A binder for this site faces a mixed chemical problem: exposed hydrophobic side chains on β-strands lie among charged and polar groups, and covering the former risks stripping water from the latter. The target is [ribosomal protein bS18]-alanine N-acetyltransferase from Gammaproteobacteria, and the binder is a nanobody. All complexes here are modeled, so structures and binding outcomes are predictions, not measurements.

Target sequence: MSVERLSHEALDRVLALEAESSPYCWSRADWQSSLKSDDCFELLNEGQTMAVVAFSVVFDEANLLNIAVPVQAQRRGYARQLLQYCLNHYANNGIKHCFLEVRRSNAAAIALYEKLGFSVIGERKNYYPVTGGREDALVYICRLQQGESEDA

Starting nanobody: QVQLVESGGGLVQAGGSLRLSCAASGFTDRIGAMAWFRRAPGKEREFVAAIRSYDDKTYYADSVKGRFTISRDHAKNTVSLQMNSLRPEDTAVYYCAASNNFLANLRKPEDYDYWGQGTRVTVSA

In silico complex, binder last:
Amino acid sequence: MSVERLSHEALDRVLALEAESSPYCWSRADWQSSLKSDDCFELLNEGQTMAVVAFSVVFDEANLLNIAVPVQAQRRGYARQLLQYCLNHYANNGIKHCFLEVRRSNAAAIALYEKLGFSVIGERKNYYPVTGGREDALVYICRLQQGESEDA
Amino acid sequence: QVQLVESGGGLVQAGGSLRLSCAASGFTDRIGAMAWFRRAPGKEREFVAAIRSYDDKTYYADSVKGRFTISRDHAKNTVSLQMNSLRPEDTAVYYCAASNNFLANLRKPEDYDYWGQGTRVTVSA
């Protein structure tokens, strides 16, 4: 298992992967912009992509913008592995906090984030569109500590 | 909604000080960050300083670090910018801004949802 940076050339592959993982996919333009300007990573197992993630970094803050796991790889801890690697990476590179927003209804993602040390700090009412209306976003923060989570 | 009103601008000699204030009203309990931006004549708005609502952590543009201090008065729901050692290049209209996006890129004006009308600061040589 390894974590590698995604390049612009991964655009079609990442679009196909996310389309298999969620009804709330980023557009082609969103991924194209993110691959150009953000920190995008993939978790590889024997050459196969198990998860992808996008972060933005400003000052000493990271924002988790998107994470996707293809259906056939879900529920095997790959999202947790990739996120833990990225949080440790950022902690060792001077990042003090990581933020994210998540749909209130996304109980699985919320459970994952809380297990990784995220806690809720706010909400944005009616932020996400859904069929027949809109849904709240919960806002989470994780404090990052240099070197604590790395395997010795 | 959130309304922002700046005050405290004026004319000051180089090396002097000014304190800007921004009063916030409305549904301010969902504000994730507040900031000051400035626009010099003929230029685009640029980031000056920001404060996160969660823990009052502060951030500064390199050009003002060490000279300017952003602070928040929770009781009065105000954000202030103390500007010391002012220089002619600090001459600008200063805008207070607020974002209800906790993931806002603090440097980007487009990530702020609410803006004041601005207060003019002129620093004479």

Numbering runs sequentially along each chain and follows no antibody scheme. Each step mutates the nanobody and is compared with the parent, the best design so far.

The first step, p.Leu103Thr + p.Leu106Asn in CDR3, is expected to reduce affinity. In the parent, Leu103 rests against target Asn63, Phe99, Leu100 and Glu101, and Leu106 against target Phe59. The variant cannot be placed reliably. Lost hydrophobic surface is a plausible cause, though neither mutation can be blamed alone.

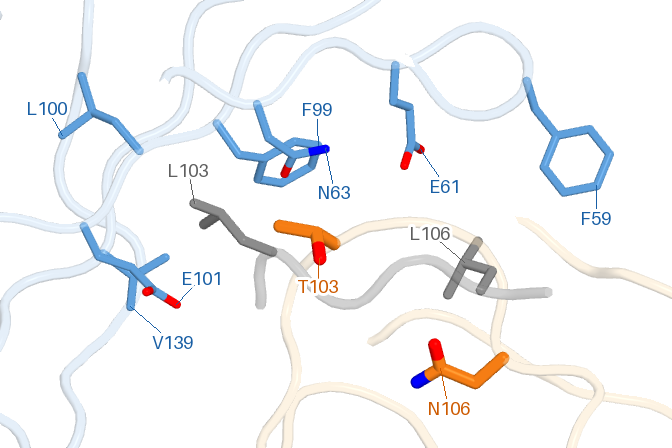
p.Leu103Thr + p.Leu106Asn, with old side chains gray, new ones orange, and target residues, including Phe59, Asn63 and Phe99, blue. Dashes in these pictures mark polar contacts in a single prediction; the text goes by what most predictions agree on, which may be fewer bonds.

The CDR3 mutation p.Arg107Val comes out ahead in the prediction and is kept. Both side chains contact target Val58 and Phe59. Valine probably suits this nonpolar patch because it covers it without bringing a charge or a long, flexible chain.

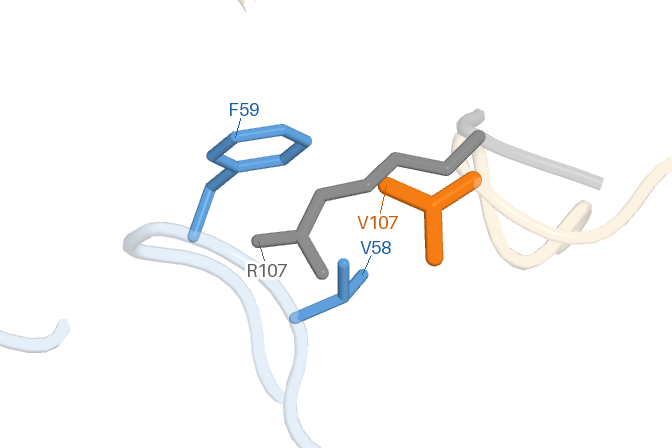
p.Arg107Val beside target Val58 and Phe59.

With p.Tyr59Asn + p.Asn100Glu, in CDR2 and CDR3, the nanobody is far less likely to bind, by the model. The parent's Tyr59 lies against target Phe59 and Glu61 and hydrogen-bonds to Asp60 and Glu61, whereas its Asn100 only grazes target Arg124. No dependable pose emerges. Tyrosine has more to lose, but this step cannot separate the mutations.

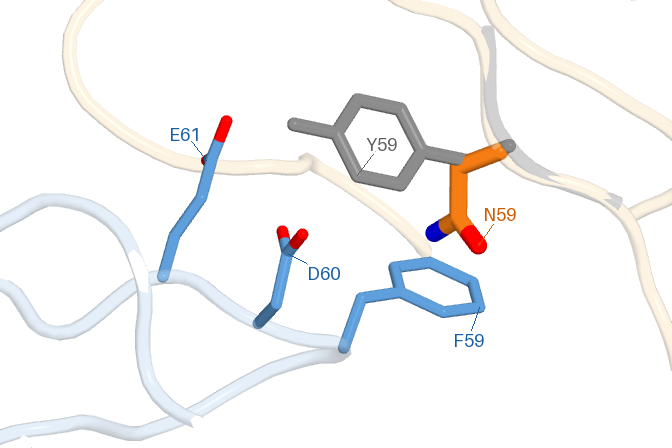
p.Tyr59Asn, laid onto the parent's pose, with target Phe59, Asp60 and Glu61.

For p.Asn105Leu in CDR3, the predicted effect is negative. Asn105 sits against target Val58, seemingly a good partner for leucine, yet the variant's placement is uncertain. A nonpolar neighbor does not guarantee that a nonpolar replacement fits.

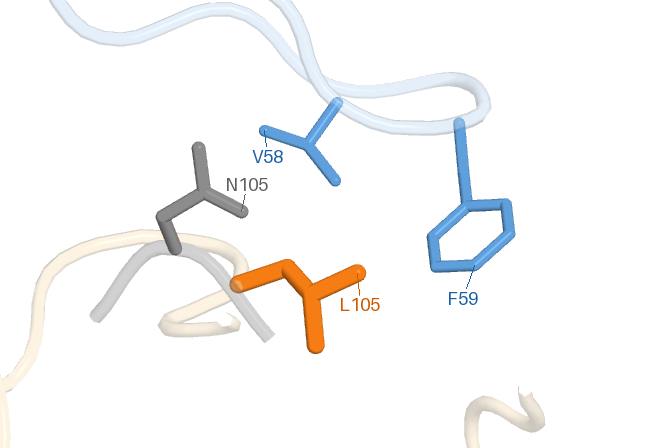
p.Asn105Leu near target Val58 and Phe59.

The CDR2 mutation p.Tyr54Asp is expected to reduce affinity sharply. Tyr54 covers target Ile121 and Ile141, and with aspartate the model finds no convincing arrangement. A short carboxylate is costly to dehydrate, and isoleucines presumably offer it nothing in return.

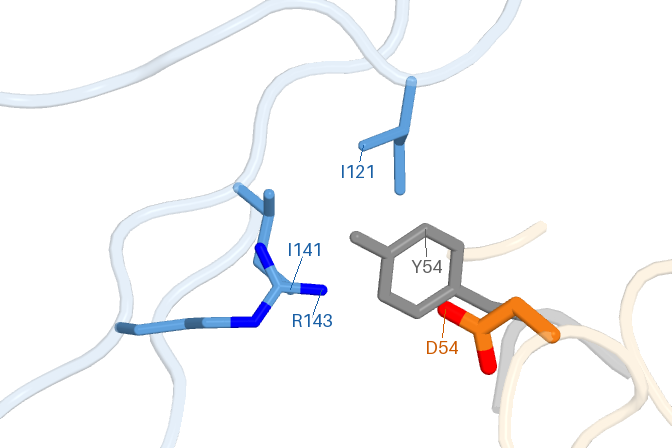
p.Tyr54Asp with target Ile121, Ile141 and Arg143.

At the same position, p.Tyr54Val comes out behind in the prediction. Valine still touches target Ile121 but loses Ile141, suggesting that reach matters as well as hydrophobicity. The parent keeps its tyrosine.

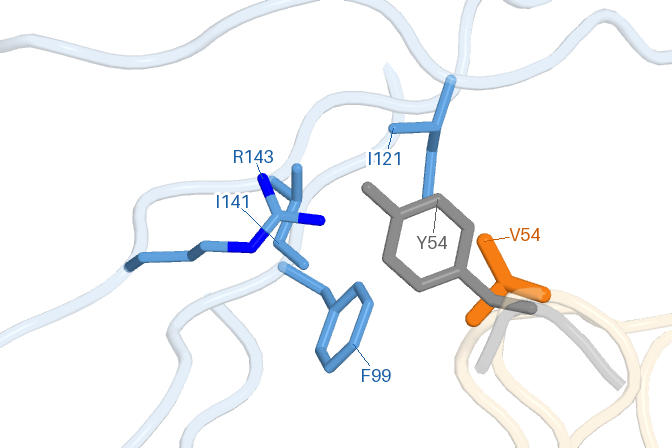
p.Tyr54Val with target Phe99, Ile121, Ile141 and Arg143.

In CDR3, p.Lys108Arg is expected to enhance affinity and joins the parent. Lysine has no steady partner, while arginine forms a salt bridge with target Asp38 and a hydrogen bond to the backbone of target Ser37. The charge is unchanged, so the benefit likely comes from the guanidinium group, which donates hydrogen bonds in several directions. Nearby, Leu103 gains a backbone hydrogen bond with target Asn63, and Asn105 a hydrogen bond to target Ser56.

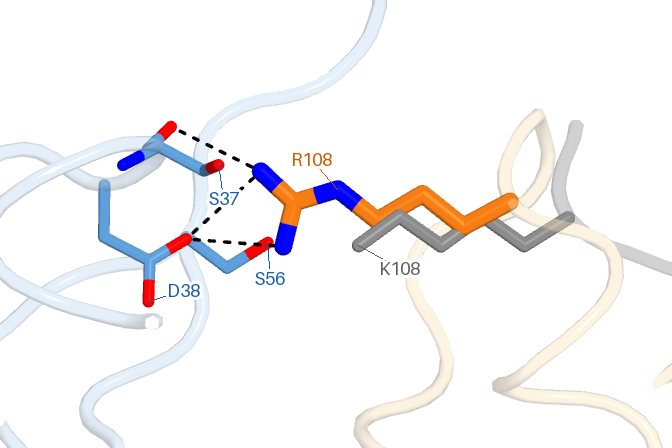
p.Lys108Arg with target Ser37, Asp38 and Ser56.

The p.Leu103Asp variant is expected to be a much weaker binder. Leucine nestles among target Asn63, Phe99, Leu100 and Glu101, whereas aspartate yields no trustworthy pose. It would both remove nonpolar packing and put a negative charge near target Glu101.

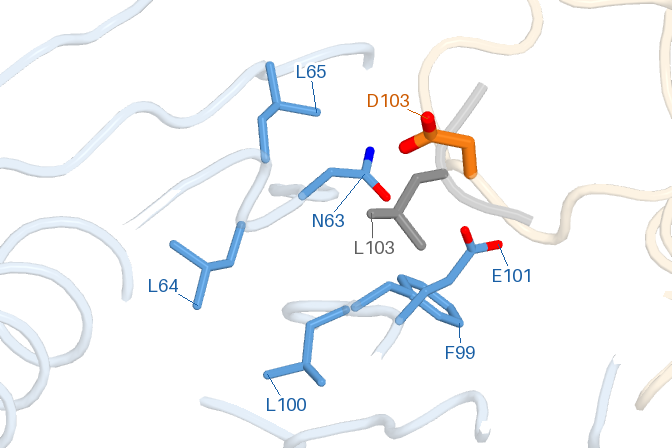
p.Leu103Asp among target Asn63, Leu65, Phe99 and Glu101.

The predicted effect of p.Asn105Met is strongly negative. Methionine gives up the hydrogen bond to target Ser56 and only brushes Val58 and Phe59. Hydrogen bonds from binder Asn100, Leu103 and Arg108 also disappear, despite new CDR2 contacts with target Phe99 and Glu61. Together with the leucine result, this suggests that a compact polar residue helps seat CDR3.

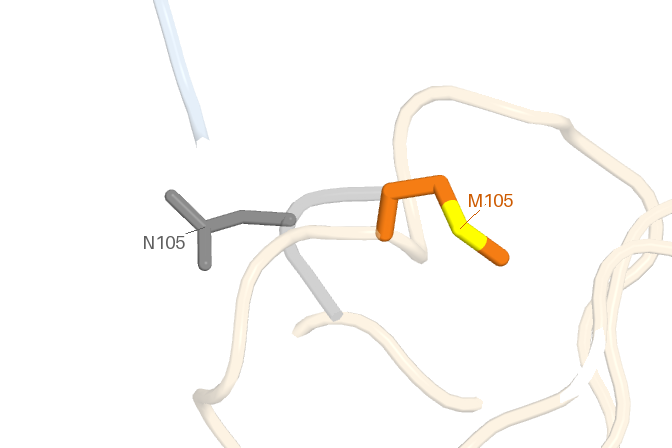
p.Asn105Met, with the parent laid onto the new pose and no target residue near enough to draw.

The CDR3 mutation p.Phe102Ile leaves predicted affinity about the same and is not kept. Isoleucine retains contact with target Val139 but not Arg124, so an aromatic ring seems dispensable in this parent.

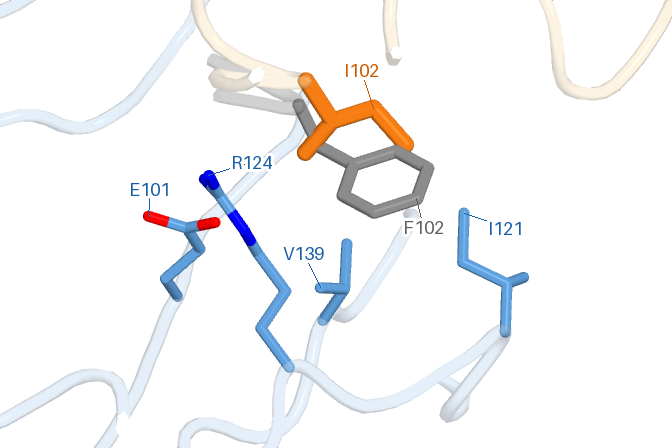
p.Phe102Ile with target Glu101, Ile121, Arg124 and Val139.

With p.Tyr54Leu, the nanobody is more likely to bind, by the model, and becomes the parent. Leucine keeps target Ile121 and exchanges Ile141 for Gly122 and Val139. Longer than valine and nonpolar unlike aspartate, it may fit this patch more snugly than tyrosine's flat ring. Other contacts shift too: binder Arg52 meets target Phe99, binder Lys57 switches from target Asp60 to Glu61, binder Tyr59 loses its bond to Asp60, and binder Arg30 approaches target Arg134.

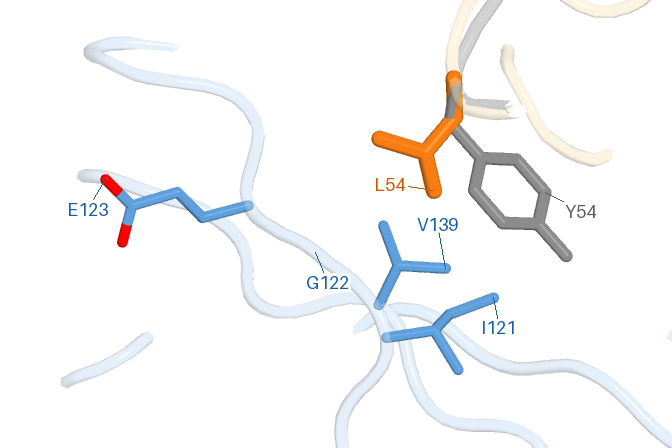
p.Tyr54Leu, with the parent laid onto the new pose, beside target Ile121, Gly122, Glu123 and Val139.

The p.Phe102Tyr variant is expected to be a weaker binder. Phe102 now contacts target Phe99, Glu101, Arg124 and Val139, but tyrosine keeps only Arg124, and binder Arg52 and Leu54 lose packing as well. The added hydroxyl may be hard to accommodate, displacing the ring.

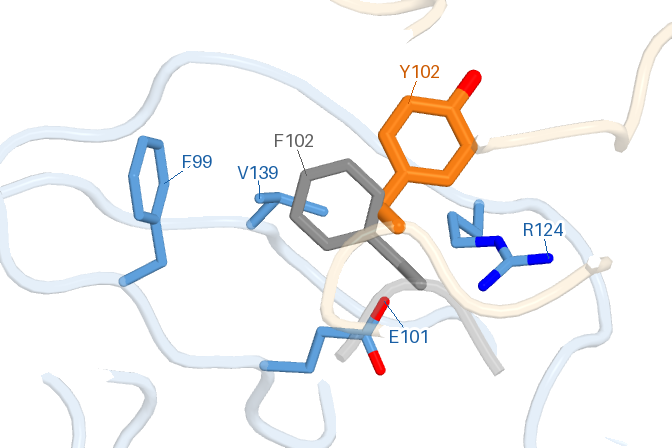
p.Phe102Tyr with target Phe99, Glu101, Arg124 and Val139.

Next, p.Arg108Asn comes out far behind in the prediction. Arginine engages target Ser37 and Asp38, while the variant has no well-defined placement. Short, neutral asparagine cannot form the salt bridge and probably cannot reach the target backbone.

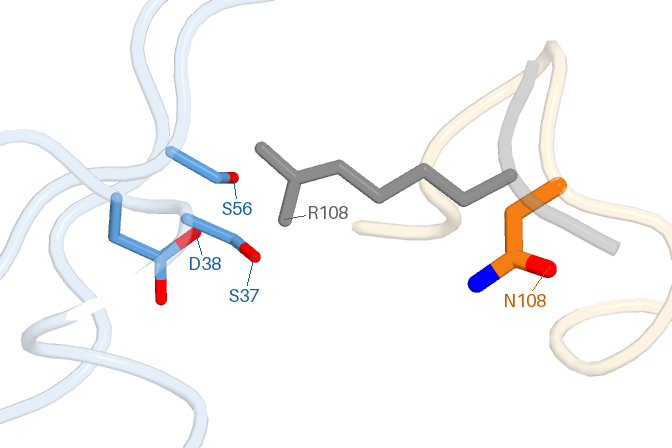
p.Arg108Asn with target Ser37, Asp38 and Ser56.

In CDR1, p.Arg30Thr makes little predicted difference, so the parent stands. Threonine preserves the backbone hydrogen bond with target Arg124. It removes a like charge beside target Arg134, but also the packing there and a hydrogen bond to the backbone of target Asn126. These effects may cancel.

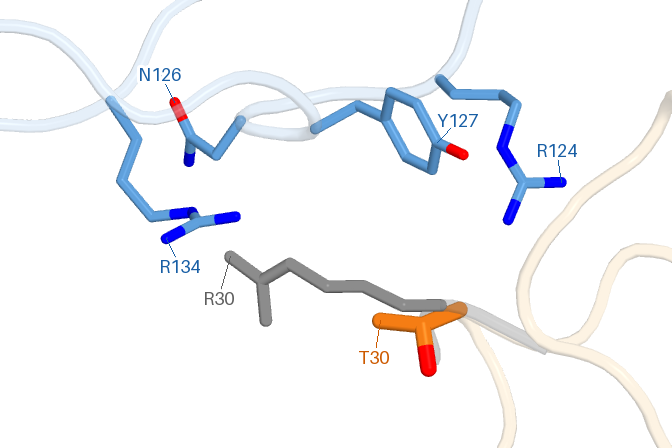
p.Arg30Thr with target Arg124, Asn126, Tyr127 and Arg134.

The predicted effect of p.Val107Ile is neutral, and valine stays. Both residues lie against target Val58 and Phe59, so the extra carbon appears to add little.

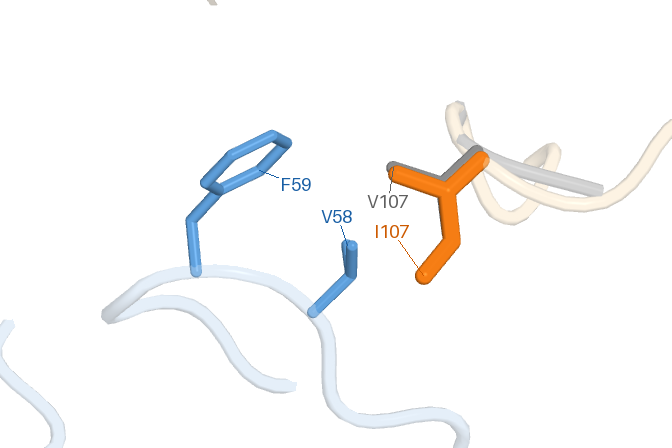
p.Val107Ile beside target Val58 and Phe59.

The CDR1 pair p.Arg30Ser + p.Gly32Ala is expected to enhance affinity and is carried forward. Like threonine, serine keeps the backbone bond with target Arg124 and leaves Asn126 and Arg134. Residue 32 only skims target Arg124 before and after. The contacts therefore do not explain the gain. Alanine might stiffen the loop, but neither mutation is tested alone.

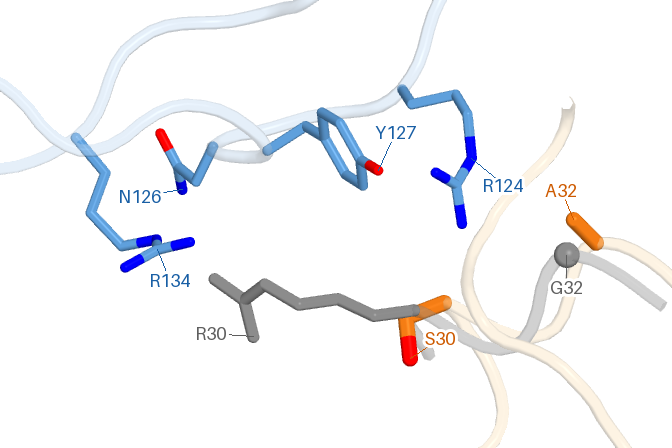
p.Arg30Ser + p.Gly32Ala with target Arg124, Asn126, Tyr127 and Arg134.

On its own, p.Asn100Glu comes out level in the prediction and is not adopted. The hydrogen bond to target Arg124 uses the binder's backbone and survives, while no salt bridge appears. This points to p.Tyr59Asn as the likelier cause of the earlier paired loss, although the parent has since changed.

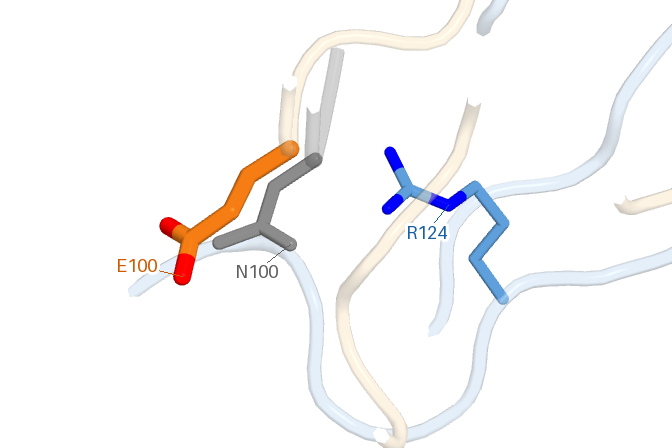
p.Asn100Glu beside target Arg124.

The best design of the series carries p.Arg30Ser + p.Gly32Ala + p.Tyr54Leu + p.Arg107Val + p.Lys108Arg and is expected to be a much stronger binder than the start.

Its sequence: QVQLVESGGGLVQAGGSLRLSCAASGFTDSIAAMAWFRRAPGKEREFVAAIRSLDDKTYYADSVKGRFTISRDHAKNTVSLQMNSLRPEDTAVYYCAASNNFLANLVRPEDYDYWGQGTRVTVSA

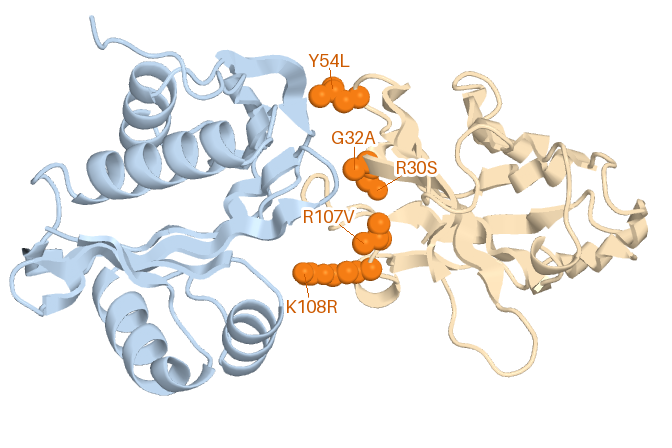
The whole final complex, with the target pale blue, the binder pale orange, and side chains that differ from the start as orange spheres.

For this target, the predictions favor nonpolar side chains of suitable size on the hydrophobic patches: Leu103 by target Leu65 and Phe99, Leu54 on target Ile121, phenylalanine at 102 on target Val139 (isoleucine is tolerated in an earlier parent), and valine or isoleucine at 107 on target Val58 and Phe59. Framework Phe47, never varied, also covers target Phe59.

Around this packing, they favor specific polar partners: Arg108 for target Ser37 and Asp38, Asn105 for target Ser56, and probably Tyr59 for target Glu61. Binder Arg52 and Lys57, also unvaried, supply salt bridges to the acidic patch at target Asp60 and Glu61. In CDR1, Ser30 and Ala32 are favored as a pair. The predictions argue against aspartate at binder positions 54 or 103, a short valine at 54, tyrosine at 102, leucine or methionine at 105, and a short, neutral side chain at 108.